The target is thioredoxin from Pontimonas: MPVTITLIGKPGCHLCDDARAVIAEVADDALDVEFDEVSLDDNPLWSELYGELIPVVLVNGKELAHWRVDKKELSHAVNTALAEAS
The binder is a nanobody, and its starting sequence is: QVQLVESGGGLVQTGDSLRLSCAASGRTENLNILGWFRQAPGKERELVAAILITFEPTYYADFAKGRFTISRDNAKNMLYLRMSSLKPEDTAVYYCAAFRIIYASRRAPLEIYWGQGTQVTVSS

Backbone model:
């Protein structure tokens, strides 16, 4: 099963753009990685719970980072999840 | 497969304090959020307070700020809500809730587990 990286964010969010760039680099390095984005604009509960923390980056549903994500940390989390999926 | 059991509700007077407890059991690994909700008769269930487990910030509804404190004991799998300066409008059934993010479908990314609720009644 592919590993899913999730970004909780919103349109017009500059930190979200930075996080997307890091995610793109990590996803380009792996074959079985999917990227999913959840917008706070579409989900009032998520906005209430995560609104001051966006962008939030998750790997297979587990929160990894908020505001900024480190490429090395994300790569490690993804590779660990890929090993568990095989 | 998470079981949540609330306790600590009861009848109290305006101005009193009360502590609610929630014991979590079952498959509690990888939960994302723990929280308290309440539902007064004839009203919708509303968020009272929450803790995001990984990042640990706490979250309070406006009516709870300054009066209620959410806390967690990781070792015991316990969630608490300390309520002070209680008012009659705080009368409600209080529910413990746990949230897990699901990756099987984008339409329903969040699985919610509820306790049975504990009644809090605040008299004048």
């Amino acid at each position: 099963m592919p590993v899913t990286i999730t970004l909780i964010g919103k349109p017009g969010c500059h930190l979200c753009d930075d996080a997307r760039a890091v995610i793109a680099e990590v996803a380009d390095d792996a074959l079985d990685v999917e990227f999913d984005e959840v917008s706070l604009d579409d989900n009032p509960l998520w906005s209430e719970l995560y609104g001051e923390l966006i962008p939030v980056v998750l790997v297979n549903g587990k929160e990894l980072a908020h505001w900024r994500v480190d490429k090395k940390e994300l790569s490690h989390a993804v590779n660990t999840a890929l090993a568990e999926a095989s | 497969q998470v079981q949540l059991v609330e306790s600590g509700g009861g009848l109290v007077q305006t101005g009193d304090s009360l502590r609610l407890s929630c014991a979590a059991s079952g498959r509690t690994e990888n939960l994302n959020i723990l929280g308290w909700f309440r539902q007064a008769p004839g009203k919708e269930r509303e968020l009272v307070a929450a803790i995001l487990i990984t990042f640990e910030p706490t979250y309070y509804a406006d009516f709870a700020k300054g009066r209620f404190t959410i806390s967690r004991d990781n070792a015991k799998n316990m969630l608490y809500l300390r309520m002070s300066s209680l008012k009659p409008e705080d009368t409600a059934v209080y529910y413990c809730a746990a949230f897990r993010i699901i990756y099987a479908s984008r339409r329903a990314p969040l699985e919610i587990y509820w306790g049975q609720g504990t009644q809090v009644t605040v008299s004048s």
Residues are numbered in sequence along each chain. Every structure and every effect on binding described here is a computed estimate, and none has been tested by experiment.

## Trial 1: F99Y

The starting nanobody is the first working design. Its F99, in CDR3, rests against the target's L45. What happens if this ring gains a hydroxyl group, as in F99Y?

Prediction: the mutant is less likely to bind, by the model, and the working design stays as it is. The model finds no reliable placement for Y99, so its contacts cannot be read. A likely reason is that the hydroxyl brings polarity to a spot beside a greasy leucine.

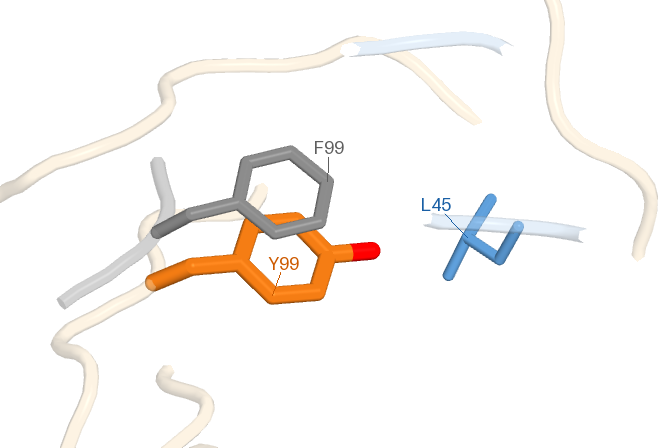
Close-up of F99Y, with the old side chain in gray, the new one in orange and the target's L45 in blue. Only one of the repeated predictions is pictured each time, with dashes for its possible hydrogen bonds; the discussion ignores those that don't recur across predictions.

## Trial 2: L52I + T54V

Two CDR2 residues change together. The binder's L52 sits against the target's Y50 and L53, while T54 hydrogen-bonds to E63 and lies against it. Does L52I + T54V help or hurt?

Prediction: the modelled interface improves, and both edits enter the working design. I52 keeps Y50 but not L53. V54 gives up the hydrogen bond and lies along K62 and E63. Elsewhere, the binder's R106 loses its contact with D36, and P109 its contact with W46. Perhaps a nonpolar residue at 54 suits the carbon chains of K62 and E63, but the trial cannot divide the credit between the edits.

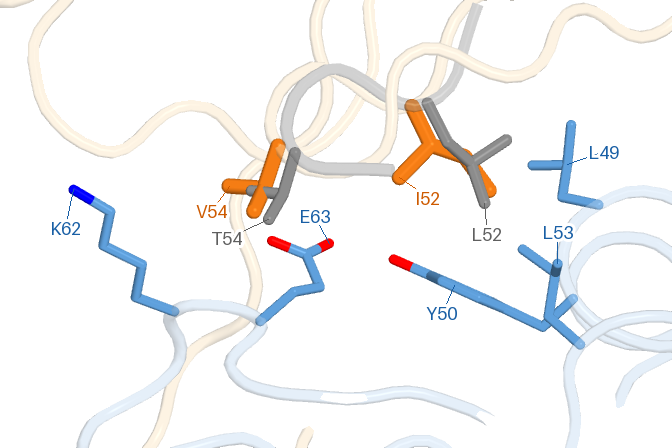
Close-up of L52I + T54V, with the target's L49, Y50, L53, K62 and E63 in blue.

## Trial 3: A50I

A50, in CDR2, is a small residue that only grazes the target's L49. Would a larger greasy side chain, as in A50I, make more of this neighbor?

Prediction: the mutant underperforms in silico by a large margin and is set aside. I50 gets no dependable position in the model. The likeliest problem is size: the space that holds an alanine may not admit an isoleucine.

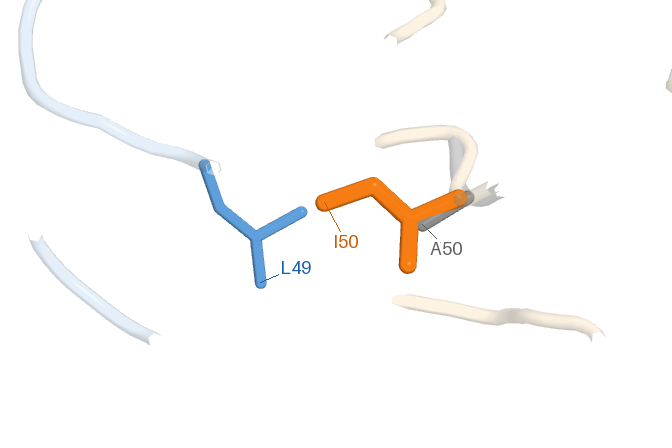
Close-up of A50I, laid onto the earlier design's pose, with the target's L49 in blue.

## Trial 4: F55E + R106Y

In CDR2, the binder's F55 lies among the target's L53, V56, E63, L64, A65 and H66. In CDR3, R106 just reaches D36. How does the design fare when F55E + R106Y alters both?

Prediction: predicted binding is sharply reduced, and the working design keeps F55 and R106. Neither new residue is placed with confidence. F55E swaps a large greasy ring for a negative charge near the target's own E63, and R106Y removes a positive charge near D36. Either could do harm, and the pair does not show which matters more.

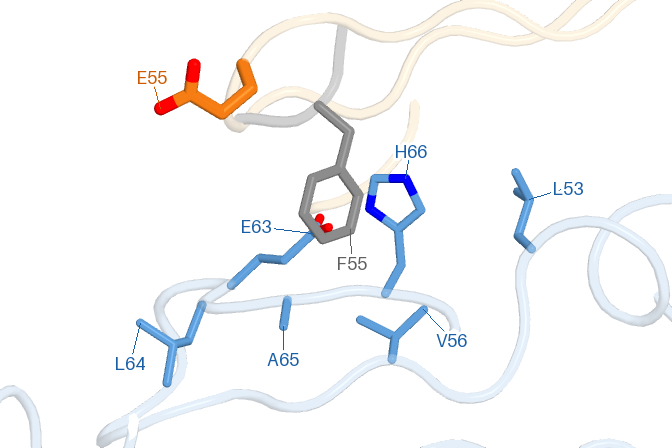
Close-up of F55E, with the target's L53, V56, E63, L64, A65 and H66 in blue.

## Trial 5: N32I

N32, in CDR1, uses its side chain to hydrogen-bond to the backbone of the target's G61 and to E63, and it also lies against E63. Can the greasy side chain of N32I take its place?

Prediction: the mutant is far less likely to bind, by the model, so N32 stays. No trustworthy pose emerges for I32. An isoleucine side chain cannot form hydrogen bonds, which probably leaves the polar partners at G61 and E63 unsatisfied.

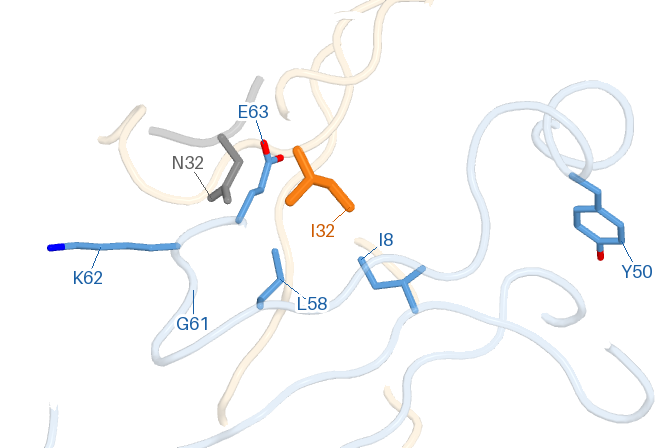
Close-up of N32I, with the target's I8, Y50, L58, G61, K62 and E63 in blue.

## Trial 6: V54I + L110Y

The binder's V54, in CDR2, lies along the target's K62 and E63, and L110, in CDR3, rests on W46. Does enlarging both, through V54I + L110Y, change the outcome?

Prediction: predicted binding is essentially unchanged, and neither edit is carried forward. I54 keeps both of its neighbors, while Y110 keeps W46 and adds L45. The old contacts survive, which may be why so little shifts, though opposing effects from the two edits could also cancel.

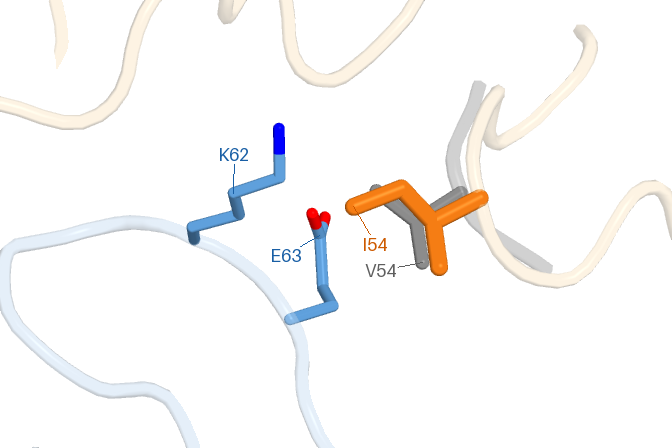
Close-up of V54I, with the target's K62 and E63 in blue.

## Trial 7: R107H

R107, in CDR3, comes only marginally close to the target's D36 and V38. What follows when R107H replaces this long, charged side chain with a shorter ring?

Prediction: the mutant outperforms the working design in silico and replaces it. The backbone of H107 now hydrogen-bonds to D36, and its side chain hydrogen-bonds to the backbone of E37. Elsewhere, the binder's I52 also reaches E63. The new hydrogen bonds probably contribute to the gain.

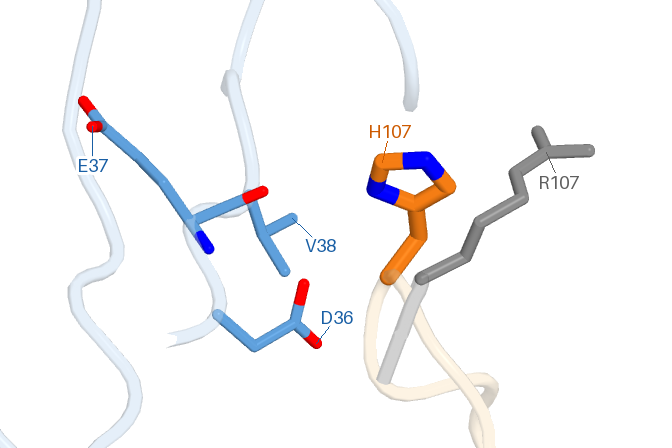
Close-up of R107H, with the target's D36, E37 and V38 in blue.

## Trial 8: I102V

I102 lies in CDR3 but has no lasting contact with the target. Does trimming it slightly, as in I102V, matter?

Prediction: the mutant comes out level with the working design, which keeps I102. V102 has no steady target contact either. A small change between two greasy residues away from the target would be expected to do little.

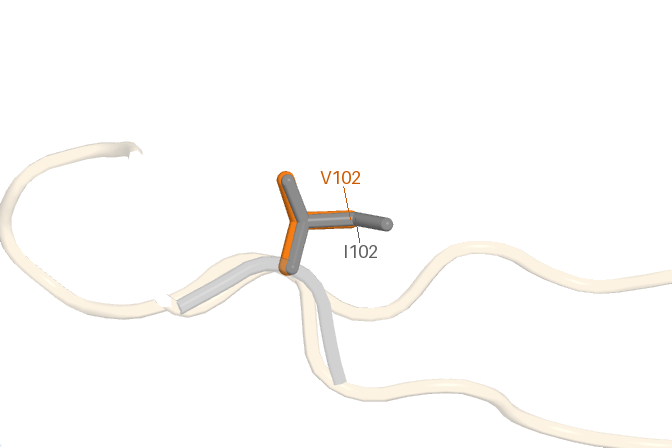
Close-up of I102V, where no target residue is close enough to be drawn.

## Trial 9: N32S + I33L

Two neighbors in CDR1 change at once. The binder's N32 hydrogen-bonds to the backbone of G61 and to E63, and I33 rests against L49 and Y50. Serine is still polar and leucine still greasy, so does N32S + I33L preserve the fit?

Prediction: the modelled interface deteriorates badly, and both edits are dropped. Neither residue settles into a reliable position. Serine is shorter than asparagine and may fail to reach the same partners, but I33L could share the blame.

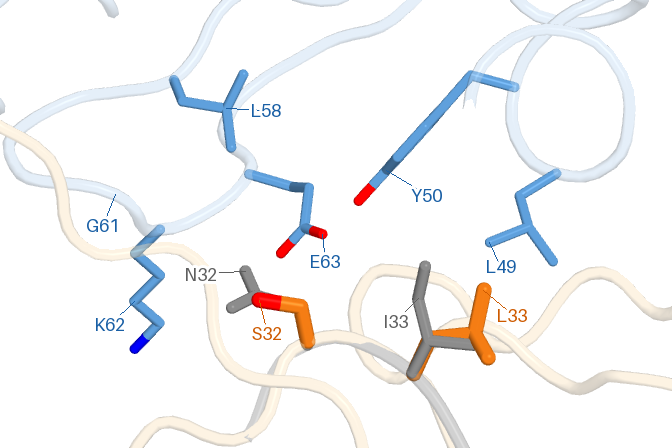
Close-up of N32S + I33L, laid onto the earlier design's pose, with the target's L49, Y50, L58, G61, K62 and E63 in blue.

## Trial 10: H107N

H107 now hydrogen-bonds to D36 through its backbone and to the backbone of E37 through its side chain. If H107N puts a smaller polar residue here, is anything gained or lost?

Prediction: the two designs are nearly indistinguishable in predicted binding, and H107 remains. N107 keeps the backbone hydrogen bond to D36 but not the one to E37. This suggests that the E37 bond adds little by itself.

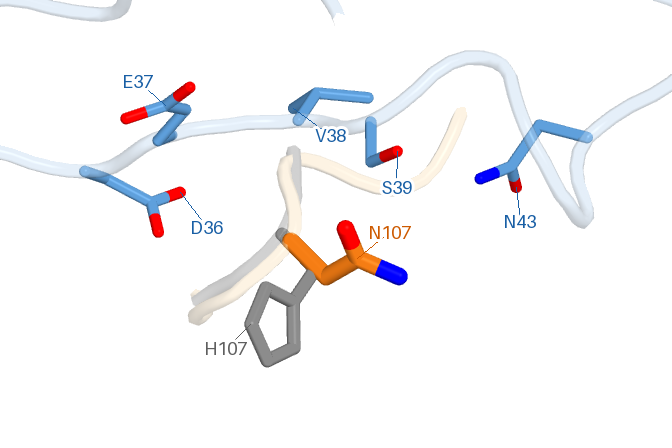
Close-up of H107N, with the target's D36, E37, V38, S39 and N43 in blue.

## Trial 11: N32H

Histidine is polar and can hydrogen-bond, but it is bulkier than asparagine. Can N32H stand in for N32, which bonds to the backbone of the target's G61 and to E63?

Prediction: the mutant is much less likely to bind, by the model, and N32 is retained. H32 has no confident placement. The ability to hydrogen-bond seems not to be enough, and the ring's different size and shape may be at fault.

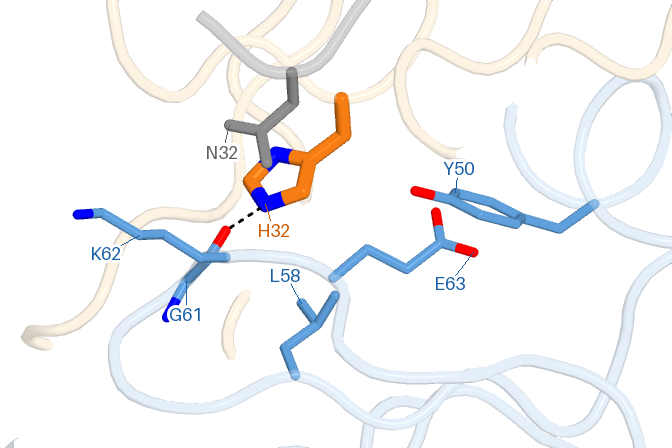
Close-up of N32H, with the target's Y50, L58, G61, K62 and E63 in blue.

## Trial 12: R106K

R106, in CDR3, lightly meets the target's F35 and D36. R106K keeps the positive charge on a different side chain. Is that enough to hold the design steady?

Prediction: predicted binding barely moves, and R106 stays in the working design. K106 still grazes D36 but no longer meets F35. The retained charge, opposite to that of D36, may explain the tolerance, although contact here is slight in either case.

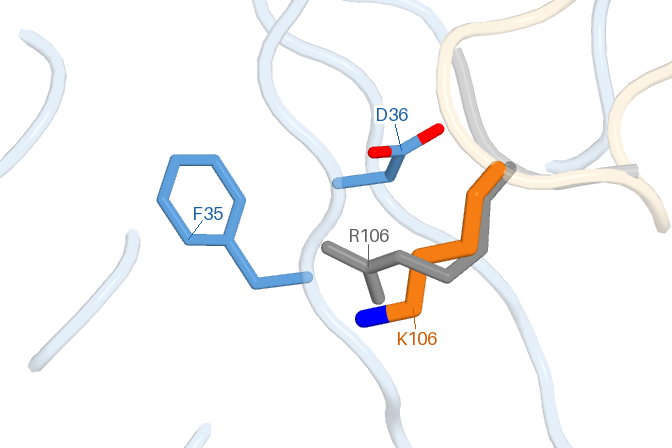
Close-up of R106K, with the target's F35 and D36 in blue.

## Trial 13: H107Y + A108R

Both CDR3 residues hydrogen-bond to the target's D36 through their backbones. H107 also bonds to the backbone of E37, and A108 rests on W46. What do the larger side chains of H107Y + A108R do?

Prediction: the mutant falls far behind the working design in silico, and neither edit is kept. The model gives no dependable pose for either residue. Added bulk may disturb this closely placed stretch, but the trial cannot say which edit does the damage.

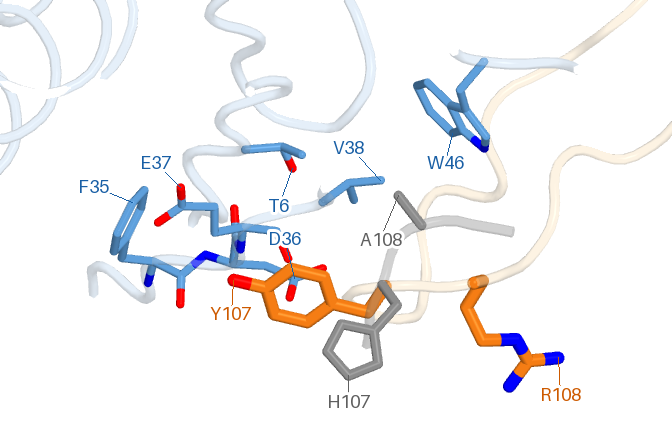
Close-up of H107Y + A108R, laid onto the earlier design's pose, with the target's T6, F35, D36, E37, V38 and W46 in blue.

## Trial 14: N32K

N32 meets an acidic residue, E63, as well as the backbone of G61. Does the positive charge of N32K exploit the target's E63?

Prediction: predicted binding is greatly reduced, and the edit is rejected. K32 is not placed reliably. Charge attraction alone would favor lysine, so the likelier trouble is that a long, flexible side chain does not replace asparagine's compact pair of hydrogen bonds.

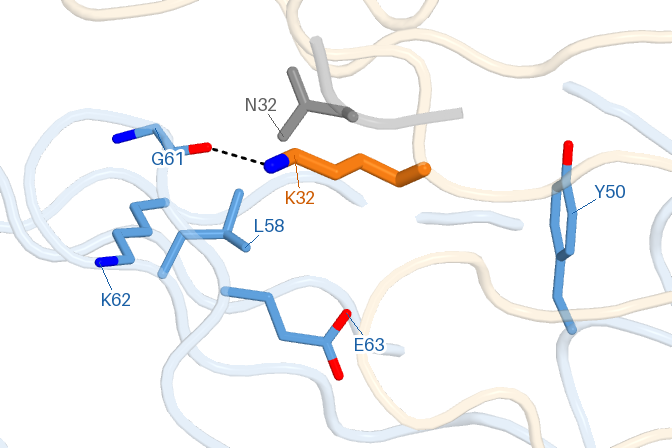
Close-up of N32K, with the target's Y50, L58, G61, K62 and E63 in blue.

## Trial 15: N32D + I112T

Aspartate is nearly the same size as asparagine but negatively charged. The binder's N32 bonds to G61 and E63, while I112, in CDR3, slightly brushes L45. How does N32D + I112T score against the working design?

Prediction: the mutant does far worse by the model, and both residues revert. Neither replacement has a trustworthy position. D32 would set a negative charge near the target's negative E63, a plausible cause, though I112T may also contribute.

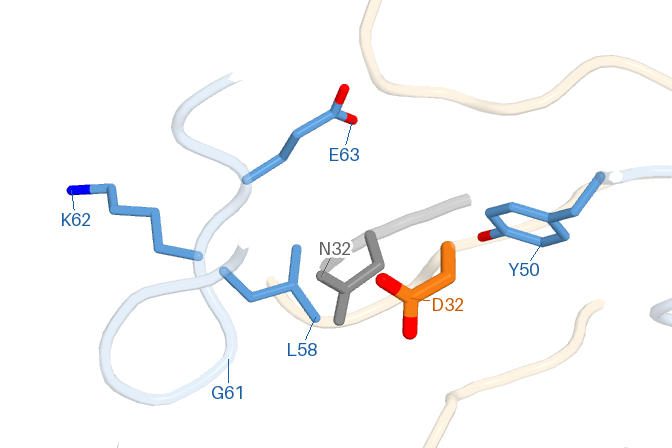
Close-up of N32D, with the target's Y50, L58, G61, K62 and E63 in blue.

## Trial 16: P57I

P57, in CDR2, rests against the target's L53. Does P57I, which puts a longer greasy side chain here, strengthen the contact?

Prediction: predicted binding is improved, and I57 joins the working design. It keeps L53 and adds H66. Elsewhere in the binder, F37 now meets L45 and Y59 hydrogen-bonds to E48, while L110 loses L45. The wider greasy contact is a reasonable explanation.

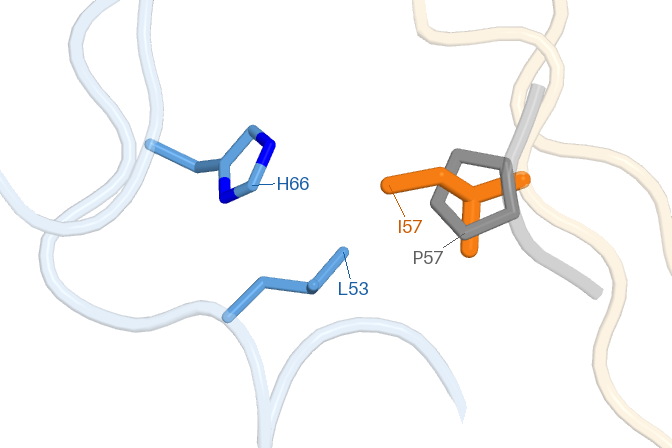
Close-up of P57I, with the target's L53 and H66 in blue.

## Trial 17: F99I

F99 still rests against the target's L45. F99I keeps the position greasy but makes it smaller and removes the ring. Which way does the prediction go?

Prediction: the mutant is more likely to bind, by the model, and becomes the working design. I99 itself only skims L45 and L49, so its own contacts do not explain the gain. Elsewhere in the binder, L47 meets L49, I101 meets Y50 and A108 meets W46. The smaller side chain may let these neighbors sit closer.

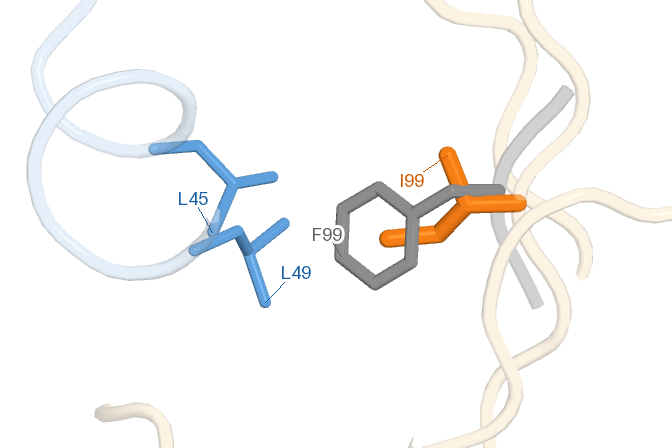
Close-up of F99I, with the target's L45 and L49 in blue.

## The final design

The best design overall carries L52I + T54V + R107H + P57I + F99I, and its predicted binding is far better than that of the starting nanobody: QVQLVESGGGLVQTGDSLRLSCAASGRTENLNILGWFRQAPGKERELVAAIIIVFEITYYADFAKGRFTISRDNAKNMLYLRMSSLKPEDTAVYYCAAIRIIYASRHAPLEIYWGQGTQVTVSS

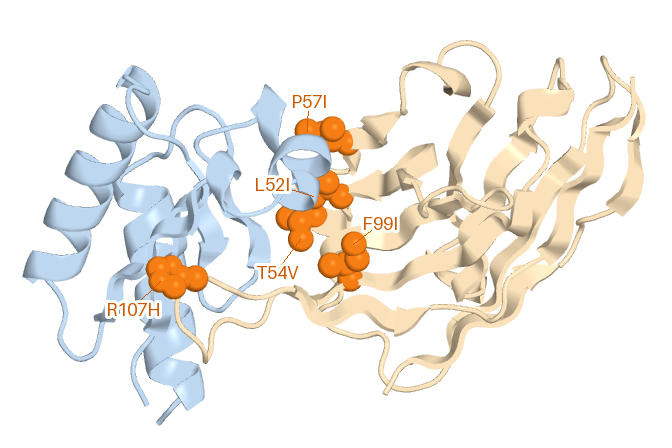
The whole final complex, with the target in pale blue, the binder in pale orange and the side chains that differ from the start as orange spheres.

## What this target wants from a binder

The predictions favor asparagine at binder position 32, where it hydrogen-bonds to the target's G61 and E63. Isoleucine, histidine and lysine each fail there alone, and serine and aspartate fail alongside a second edit.

In CDR2, they favor greasy side chains: I52 and V54 (adopted together), F55 across V56 to H66, and I57 against L53 and H66. A charge at 55 looks risky, though it was tried only with R106Y. Position 50 should stay small.

In CDR3, position 99 favors a compact greasy residue over an aromatic one, and tyrosine does worst. Position 107 accepts histidine or asparagine, both with a backbone hydrogen bond to D36. Bulk at 107 and 108 together is best avoided. Position 106 tolerates either positive residue.

I33, Y59, I101 and Y103 also line the modelled interface, but no trial isolates their roles.